Client: The target is a DUF4325 domain-containing protein from Cellulomonas hominis: MMISLIDETGPFAENKERAKSLRTRSILPAVKRGEDVTLDFDGVYLTTQSFVHALVATAIRDYDGLDHLVFKNCDPNVRSIIEIVVSYCQENWGEGVQTPEV

The starting nanobody is: QVQLQESGGGLVQAGGSLRLSCTASGRTFSIAAMGWFRQAPGKEREFVATVSRSGRFVDYADSVKGRFTISRDNAKNTVYLQMNSLKPEDTAVYYCAASLLPGGTRVSDFNYWGQGTQVTVSS

Co-folded model of the target and the binder:
Amino acid sequence: MMISLIDETGPFAENKERAKSLRTRSILPAVKRGEDVTLDFDGVYLTTQSFVHALVATAIRDYDGLDHLVFKNCDPNVRSIIEIVVSYCQENWGEGVQTPEV
Amino acid sequence: QVQLQESGGGLVQAGGSLRLSCTASGRTFSIAAMGWFRQAPGKEREFVATVSRSGRFVDYADSVKGRFTISRDNAKNTVYLQMNSLKPEDTAVYYCAASLLPGGTRVSDFNYWGQGTQVTVSS
């Protein structure tokens, strides 16, 4: 499946609640089915570590999902933030950020 | 903090074959994809091939499809480029590259680079 981030967030991908919605509705269900998800960042000029973490961290840490995620058309600054979050998730396998859904 | 070392370049006649190798060292667990680029004299560095850590994402430049095969050995942290049916137009310095994210085919998508190995295809 392909998700065009510009359509979900506009040029500033920073709203954590939007990221959590995409994660719950689209990314996690696809990764659990073993499907690939292309995250297209064309037109996105700015993002934050908190947005990216909310978007992908659960898939990467809990479902070994990085191999199902494809990051396309990222401006260098956006790609750099994604790389920081992804690297953090991989270095701390199983440690996970506490996500108290309680 | 990832180092890449290429080997296997050289001189070969048109129609011949070469196999390039690239070994990664350092923080290799962070590498999500590896690939090859090439740069002919007076030209910009261009994408050749990439493969993800899992092997699920593989891509080739149109100019090399059917002739080149990328593969990897995760136990050795090594990626290979098998180059068959070589043409004079394949003459270039070949660069190994590594990325922290899968799906990239642009120079800017790759974080770590080798020093390059010369491939010369004579007619």

Where does it sit?

Consultant: On a target surface combining helical residues, including D67, R79 and E83, with strand residues L69 to K72 and loop residues D36 and C74. Numbering is sequential along each chain, not by an antibody scheme. All structures and outcomes here are predictions, with no measurements behind them. Each trial edits the incumbent, the best design so far, and its edits carry forward only if it takes over.

Client: Trial 1 is S30T with L101N. Binder S30 grazes target Q90, while L101 in CDR3 packs against target F71, R79, I82, E83 and V86. What happens to the interaction?

Consultant: It is predicted to loosen greatly, and no reliable pose emerges. A small polar asparagine probably suits that largely hydrophobic patch poorly, though S30T may contribute.

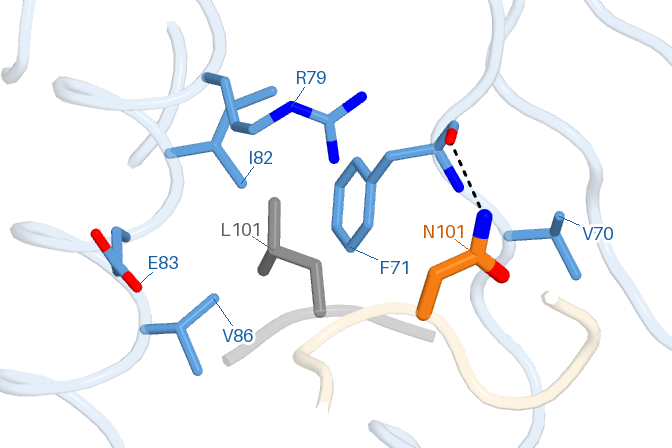
L101N with target F71, R79, I82 and V86; in close-ups, old side chains are gray, new ones orange and target residues blue. These views use one predicted model apiece and draw its polar contacts as dashes; the text goes by what most predictions agree on, which may be fewer bonds.

Client: Trial 2 pairs S30N with G103E. Binder G103 only brushes target V70, F71 and K72. What is the consequence for binding?

Consultant: Essentially unaltered predicted binding, so the incumbent stays. N30 hydrogen-bonds to target S87, and the E103 backbone to R79. But the pose shifts, L101 loses its backbone bond to R79, and binder R106 approaches that like charge. Gains and losses may cancel.

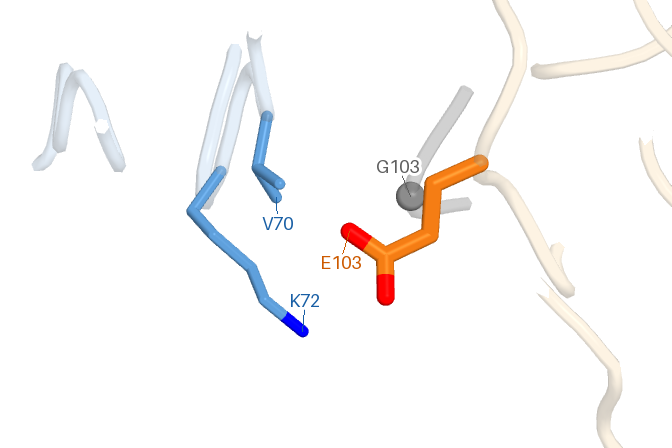
G103E with target V70 and K72.

Client: Trial 3 makes F29I and A32G in CDR1. F29 rests on target E91, and A32 hardly reaches L66. Does this favour or disfavour binding?

Consultant: It strongly favours binding in the model, and becomes the incumbent. I29 merely skims target Q90 and G32 has no stable contact, so the contacts don't explain the gain. Smaller side chains may let the loops settle better, but neither edit can be credited alone.

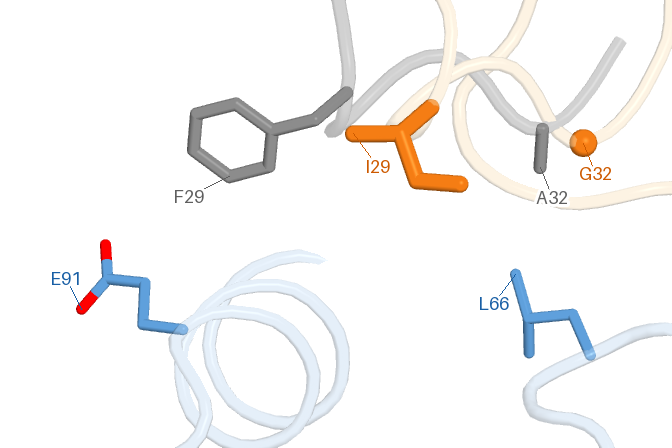
F29I and A32G with target L66 and E91.

Client: Trial 4 is L101M with P102V. L101 fills its patch and bonds to target R79 through its backbone; P102 pairs backbone to backbone with F71. Is stronger binding likely?

Consultant: No, it is predicted to weaken. M101 covers the same patch without the R79 bond, while V102 keeps the pairing and adds packing on target V70. Flexible methionine may fit less snugly, or branched valine may strain the loop.

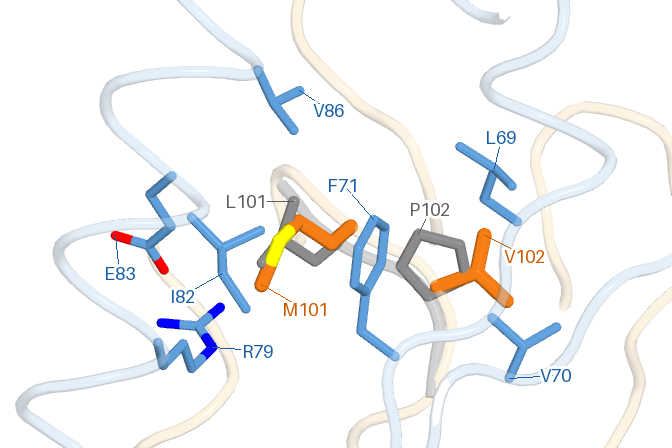
L101M and P102V with target V70, F71, R79 and V86.

Client: Trial 5 combines R53K and L101F. R53 in CDR2 forms a salt bridge with target D67, and L101 sits as before. Is binding preserved, improved or reduced?

Consultant: Much reduced, by prediction. K53 keeps the charge but scarcely reaches D67, and F101 occupies the patch without the backbone bond to R79. Arginine's reach and leucine's shape may both matter.

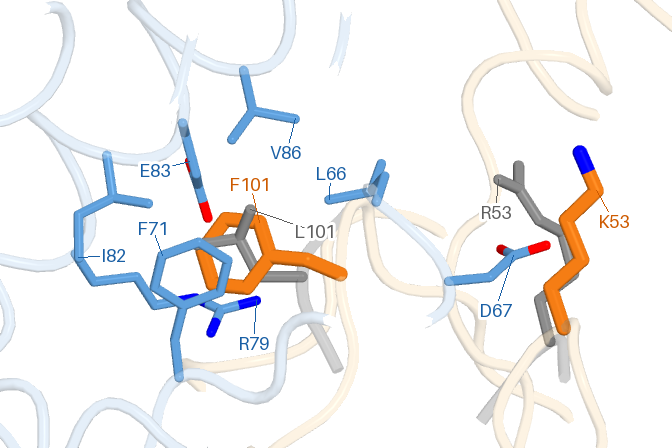
R53K and L101F with target D67, F71, R79 and V86.

Client: Trial 6 is P102F with G104A. P102 pairs with target F71, and G104 lightly touches F71 and R79. Would you expect a destabilised complex?

Consultant: Yes, severely. F102 keeps the pairing and leans on target V70, while A104 remains peripheral. Contacts appear elsewhere, though binder R56 stops packing on D36. The contacts explain little; the turn may resent a bulky ring or need glycine's flexibility.

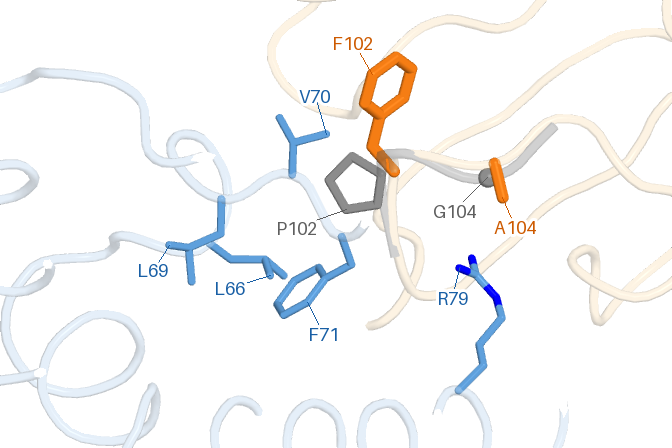
P102F and G104A with target L69, V70, F71 and R79.

Client: Trial 7 makes I29V and L100E. I29 skims target Q90, and L100 in CDR3 lies against E83. What does that do to the interaction?

Consultant: The modelled interaction loosens sharply. V29 still skims Q90, but E100 puts a negative charge beside target E83. Repulsion is the likeliest cause, although it isn't isolated.

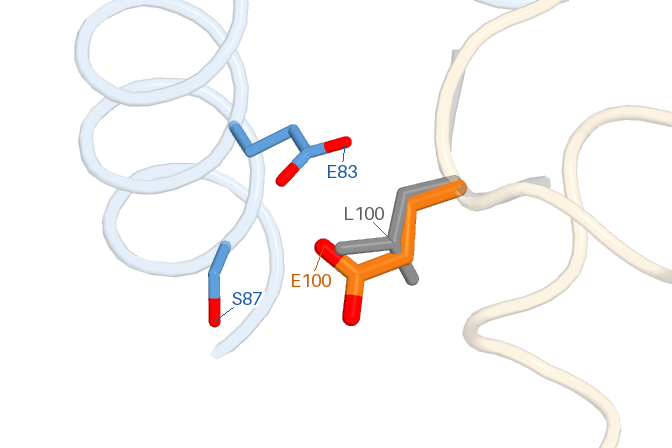
L100E with target E83 and S87.

Client: Trial 8 is P102L with D109Q. P102 pairs with target F71; D109 in CDR3 holds R79 by a salt bridge, packing and a backbone hydrogen bond. How would you summarise the effect?

Consultant: Greatly reduced predicted binding. Neutral Q109 retains everything but the salt bridge. L102 keeps the pairing and presses on target D67 and V70, while binder R53 loses its bridge to D67. Leucine may crowd CDR2, compounding the lost charge.

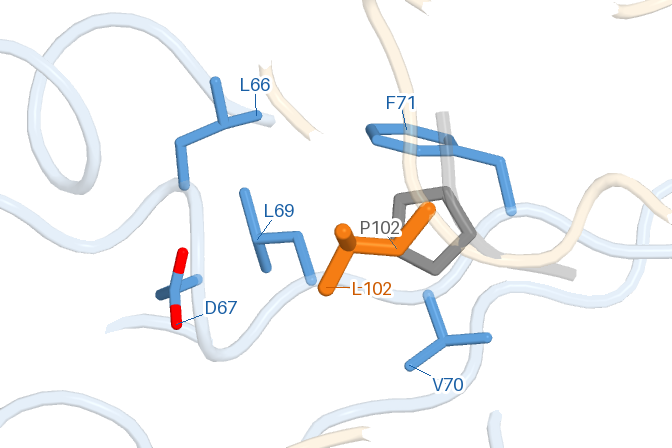
P102L with target D67, V70 and F71.

Client: Trial 9 pairs F57L with R106I. F57 in CDR2 packs on target V70, and R106 in CDR3 hydrogen-bonds to the C74 backbone. Favourable or unfavourable?

Consultant: Strongly unfavourable in the prediction. L57 only grazes target D67, and I106 has no lasting contact. The pose shifts, forming new polar contacts but breaking R53's bridge and L101's backbone bond. The ring and the arginine may help position the binder.

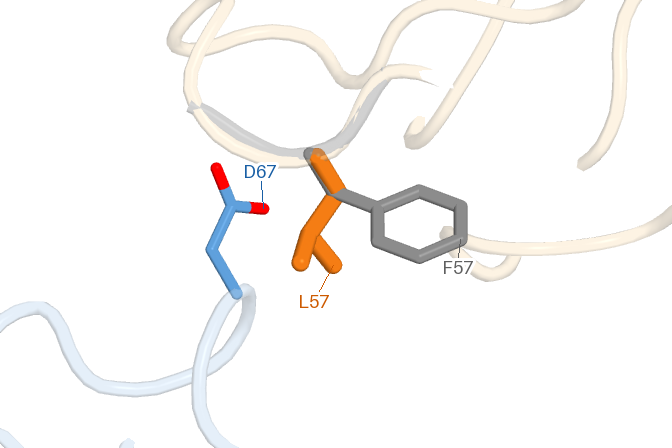
F57L with target D67, the old binder laid onto the new pose.

Client: Trial 10 is L100I with D109G. L100 lies against target E83, and D109 grips R79. Is that likely to strengthen binding?

Consultant: No, the model has it far weaker. I100 still packs on E83, but G109 keeps only its backbone bond. Binder L101 and P102 also lose their backbone bonds to R79 and F71, suggesting a wider disturbance of CDR3.

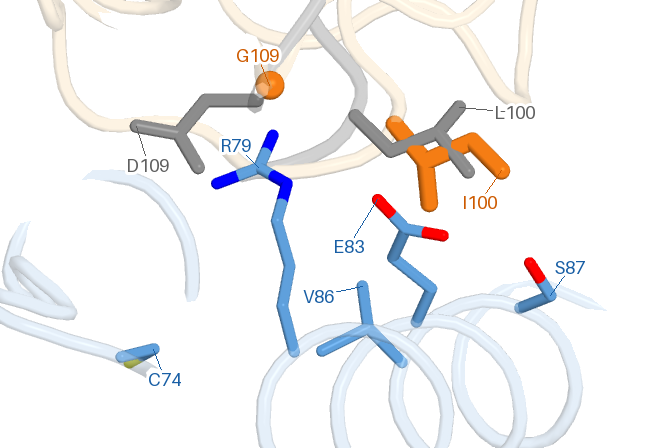
L100I and D109G with target R79 and E83.

Client: Trial 11 makes R53N and G104W. R53 bridges to target D67, and G104 sits lightly by F71 and R79. Is binding preserved, improved or reduced?

Consultant: Heavily reduced in the prediction, with no dependable pose to inspect. Asparagine cannot form a salt bridge, and tryptophan may not fit where glycine does. Either could be responsible.

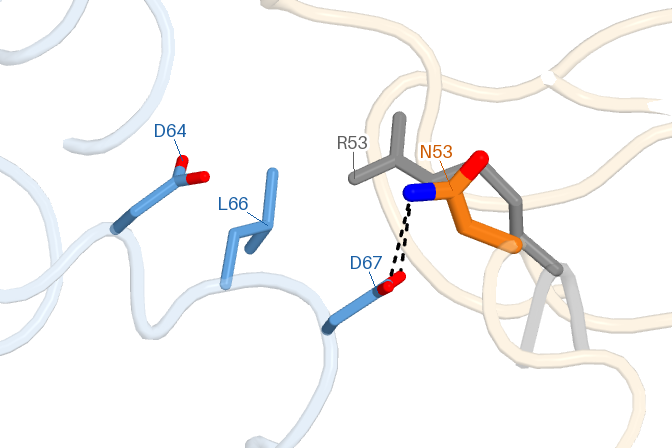
R53N with target D64, L66 and D67.

Client: Trial 12 is R106T with D109N. R106 bonds to the target's C74 backbone, and D109 bridges to R79. Should the complex be destabilised?

Consultant: Yes, it is likely destabilised. T106 makes no consistent contact, and N109 keeps the packing and backbone bond without the salt bridge. Asparagine nearly matches aspartate's shape, so charge may matter here, though the lost C74 bond confounds that.

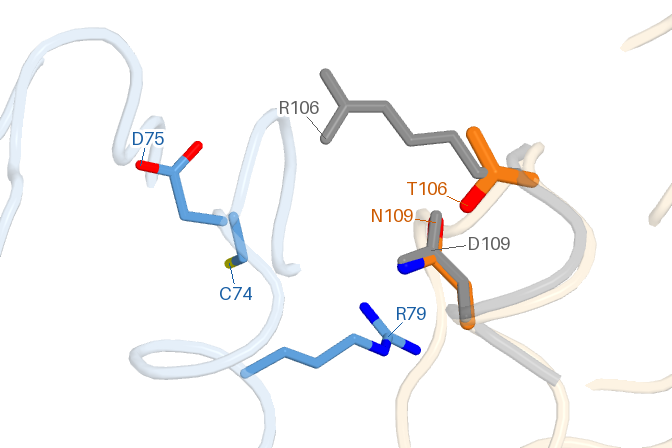
R106T and D109N with target C74, D75 and R79.

Client: Trial 13 combines P102S and R106E. P102 pairs with target F71, and R106 reaches the C74 backbone. What happens to the interaction?

Consultant: It loosens a great deal in the model. S102 touches target L66 and bonds to the L69 backbone, but the F71 pairing goes. E106 finds no steady partner, and binder R53 and R56 lose their bridges to D67 and D36. Reversing the charge near target D75 may unsettle the fit.

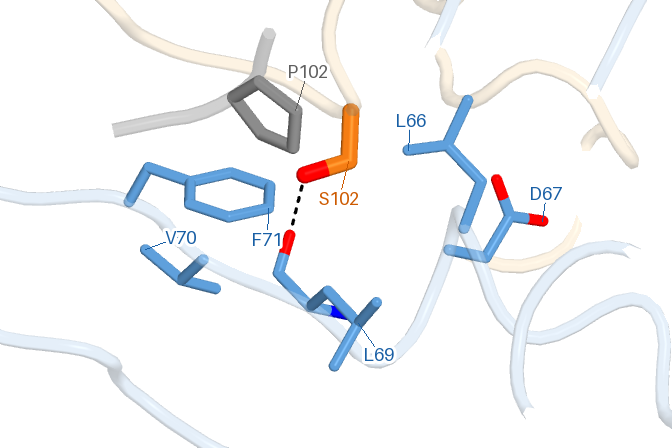
P102S with target L66, L69 and F71.

Client: Trial 14 is R53Y with D109E. Both old residues form salt bridges, R53 with target D67 and D109 with R79. What is the consequence for binding?

Consultant: Much weaker predicted binding. Y53 only packs on D67, whereas E109 keeps aspartate's contacts, bridge included. That points toward the lost arginine, although glutamate's extra length could also cost something.

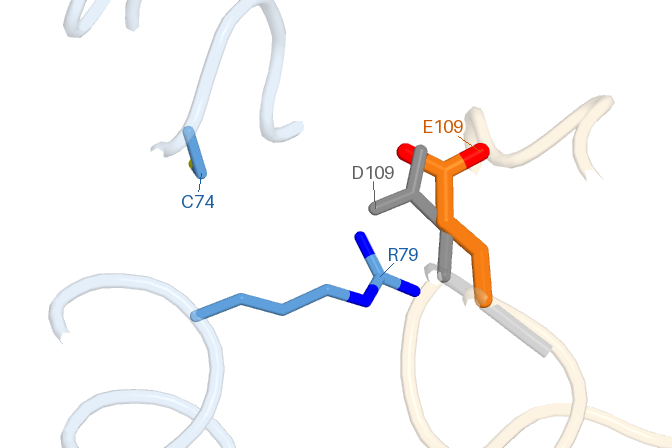
D109E with target C74 and R79.

Client: Trial 15 pairs P102S with T105V. P102 has its backbone pairing with target F71, and T105 in CDR3 has no regular contact. Does this favour or disfavour binding?

Consultant: It is predicted to favour binding, and becomes the incumbent. S102 now keeps the F71 pairing while hydrogen-bonding to the L69 backbone. A small hydroxyl plausibly suits that exposed strand edge, which casts suspicion on R106E in trial 13. V105 has no steady contact either, but could help by shaping the loop.

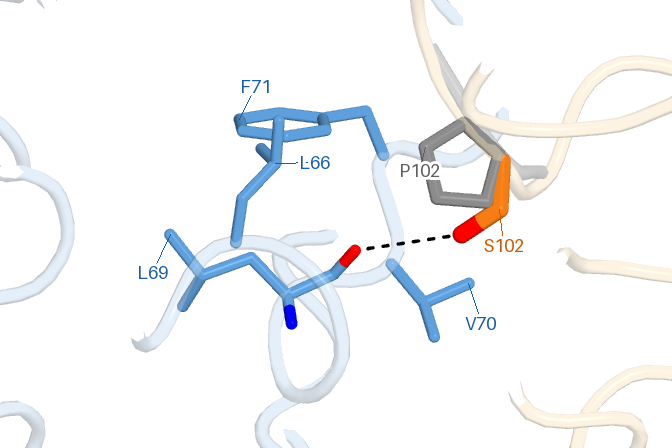
P102S with target L69, V70 and F71.

Client: Trial 16 makes S99F and R106F. S99 in CDR3 hydrogen-bonds to target R79, and R106 now just brushes C74 and D75. Is stronger binding likely?

Consultant: No, it is predicted to be far weaker, with no trustworthy pose. Phenylalanine cannot supply serine's hydrogen bond, and either ring might crowd the interface.

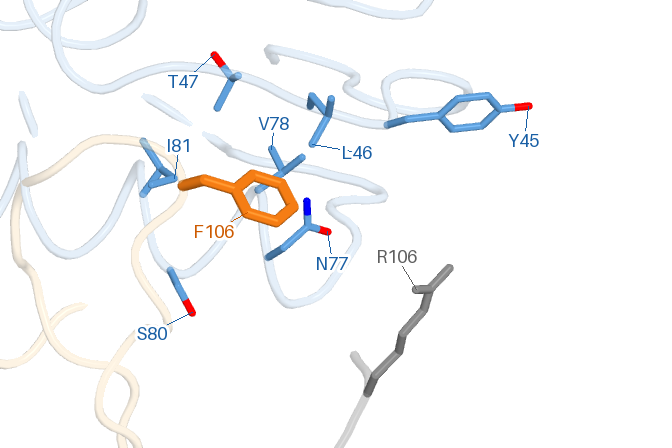
R106F, laid onto the earlier design's pose, with target Y45, L46, T47, N77 and S80.

Client: Which design is best overall?

Consultant: The trial 15 design, carrying F29I, A32G, P102S and T105V. Its interface is confidently modelled, and its predicted binding is far better than the start's: QVQLQESGGGLVQAGGSLRLSCTASGRTISIGAMGWFRQAPGKEREFVATVSRSGRFVDYADSVKGRFTISRDNAKNTVYLQMNSLKPEDTAVYYCAASLLSGGVRVSDFNYWGQGTQVTVSS

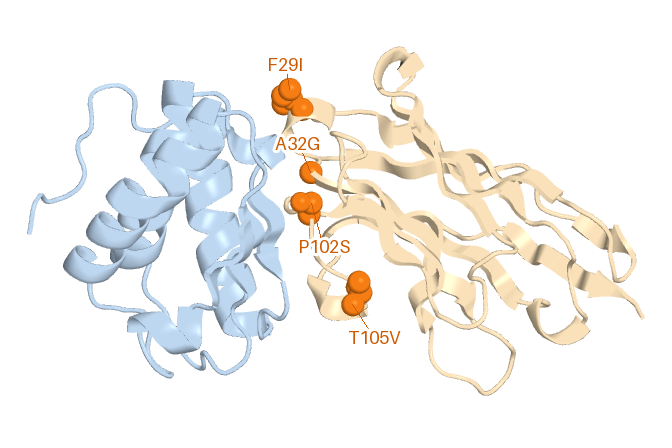
The final complex, target pale blue and binder pale orange, with side chains that differ from the start as orange spheres.

Client: So what does this target want from a binder?

Consultant: The predictions favour a CDR3 with leucine at 101, filling the patch around target F71, I82 and V86, and a small residue at 102 that pairs with F71, preferably serine reaching L69. Target R79 is held by binder S99, the L101 backbone and an aspartate at 109. Target E83 takes uncharged partners, L100 and N111. In CDR2, arginines at 53 and 56 meet acidic D67 and D36, and aromatic F57 covers V70. In CDR1, the smaller I29 and G32 are favoured together.

The predictions argue against an acid at 100, a polar or aromatic residue at 101, bulk at 99, 102 or 104, and neutralising 109 or replacing R53 or R106. Because edits come in pairs, each preference is an inference, and added contacts alone do not promise better predicted binding.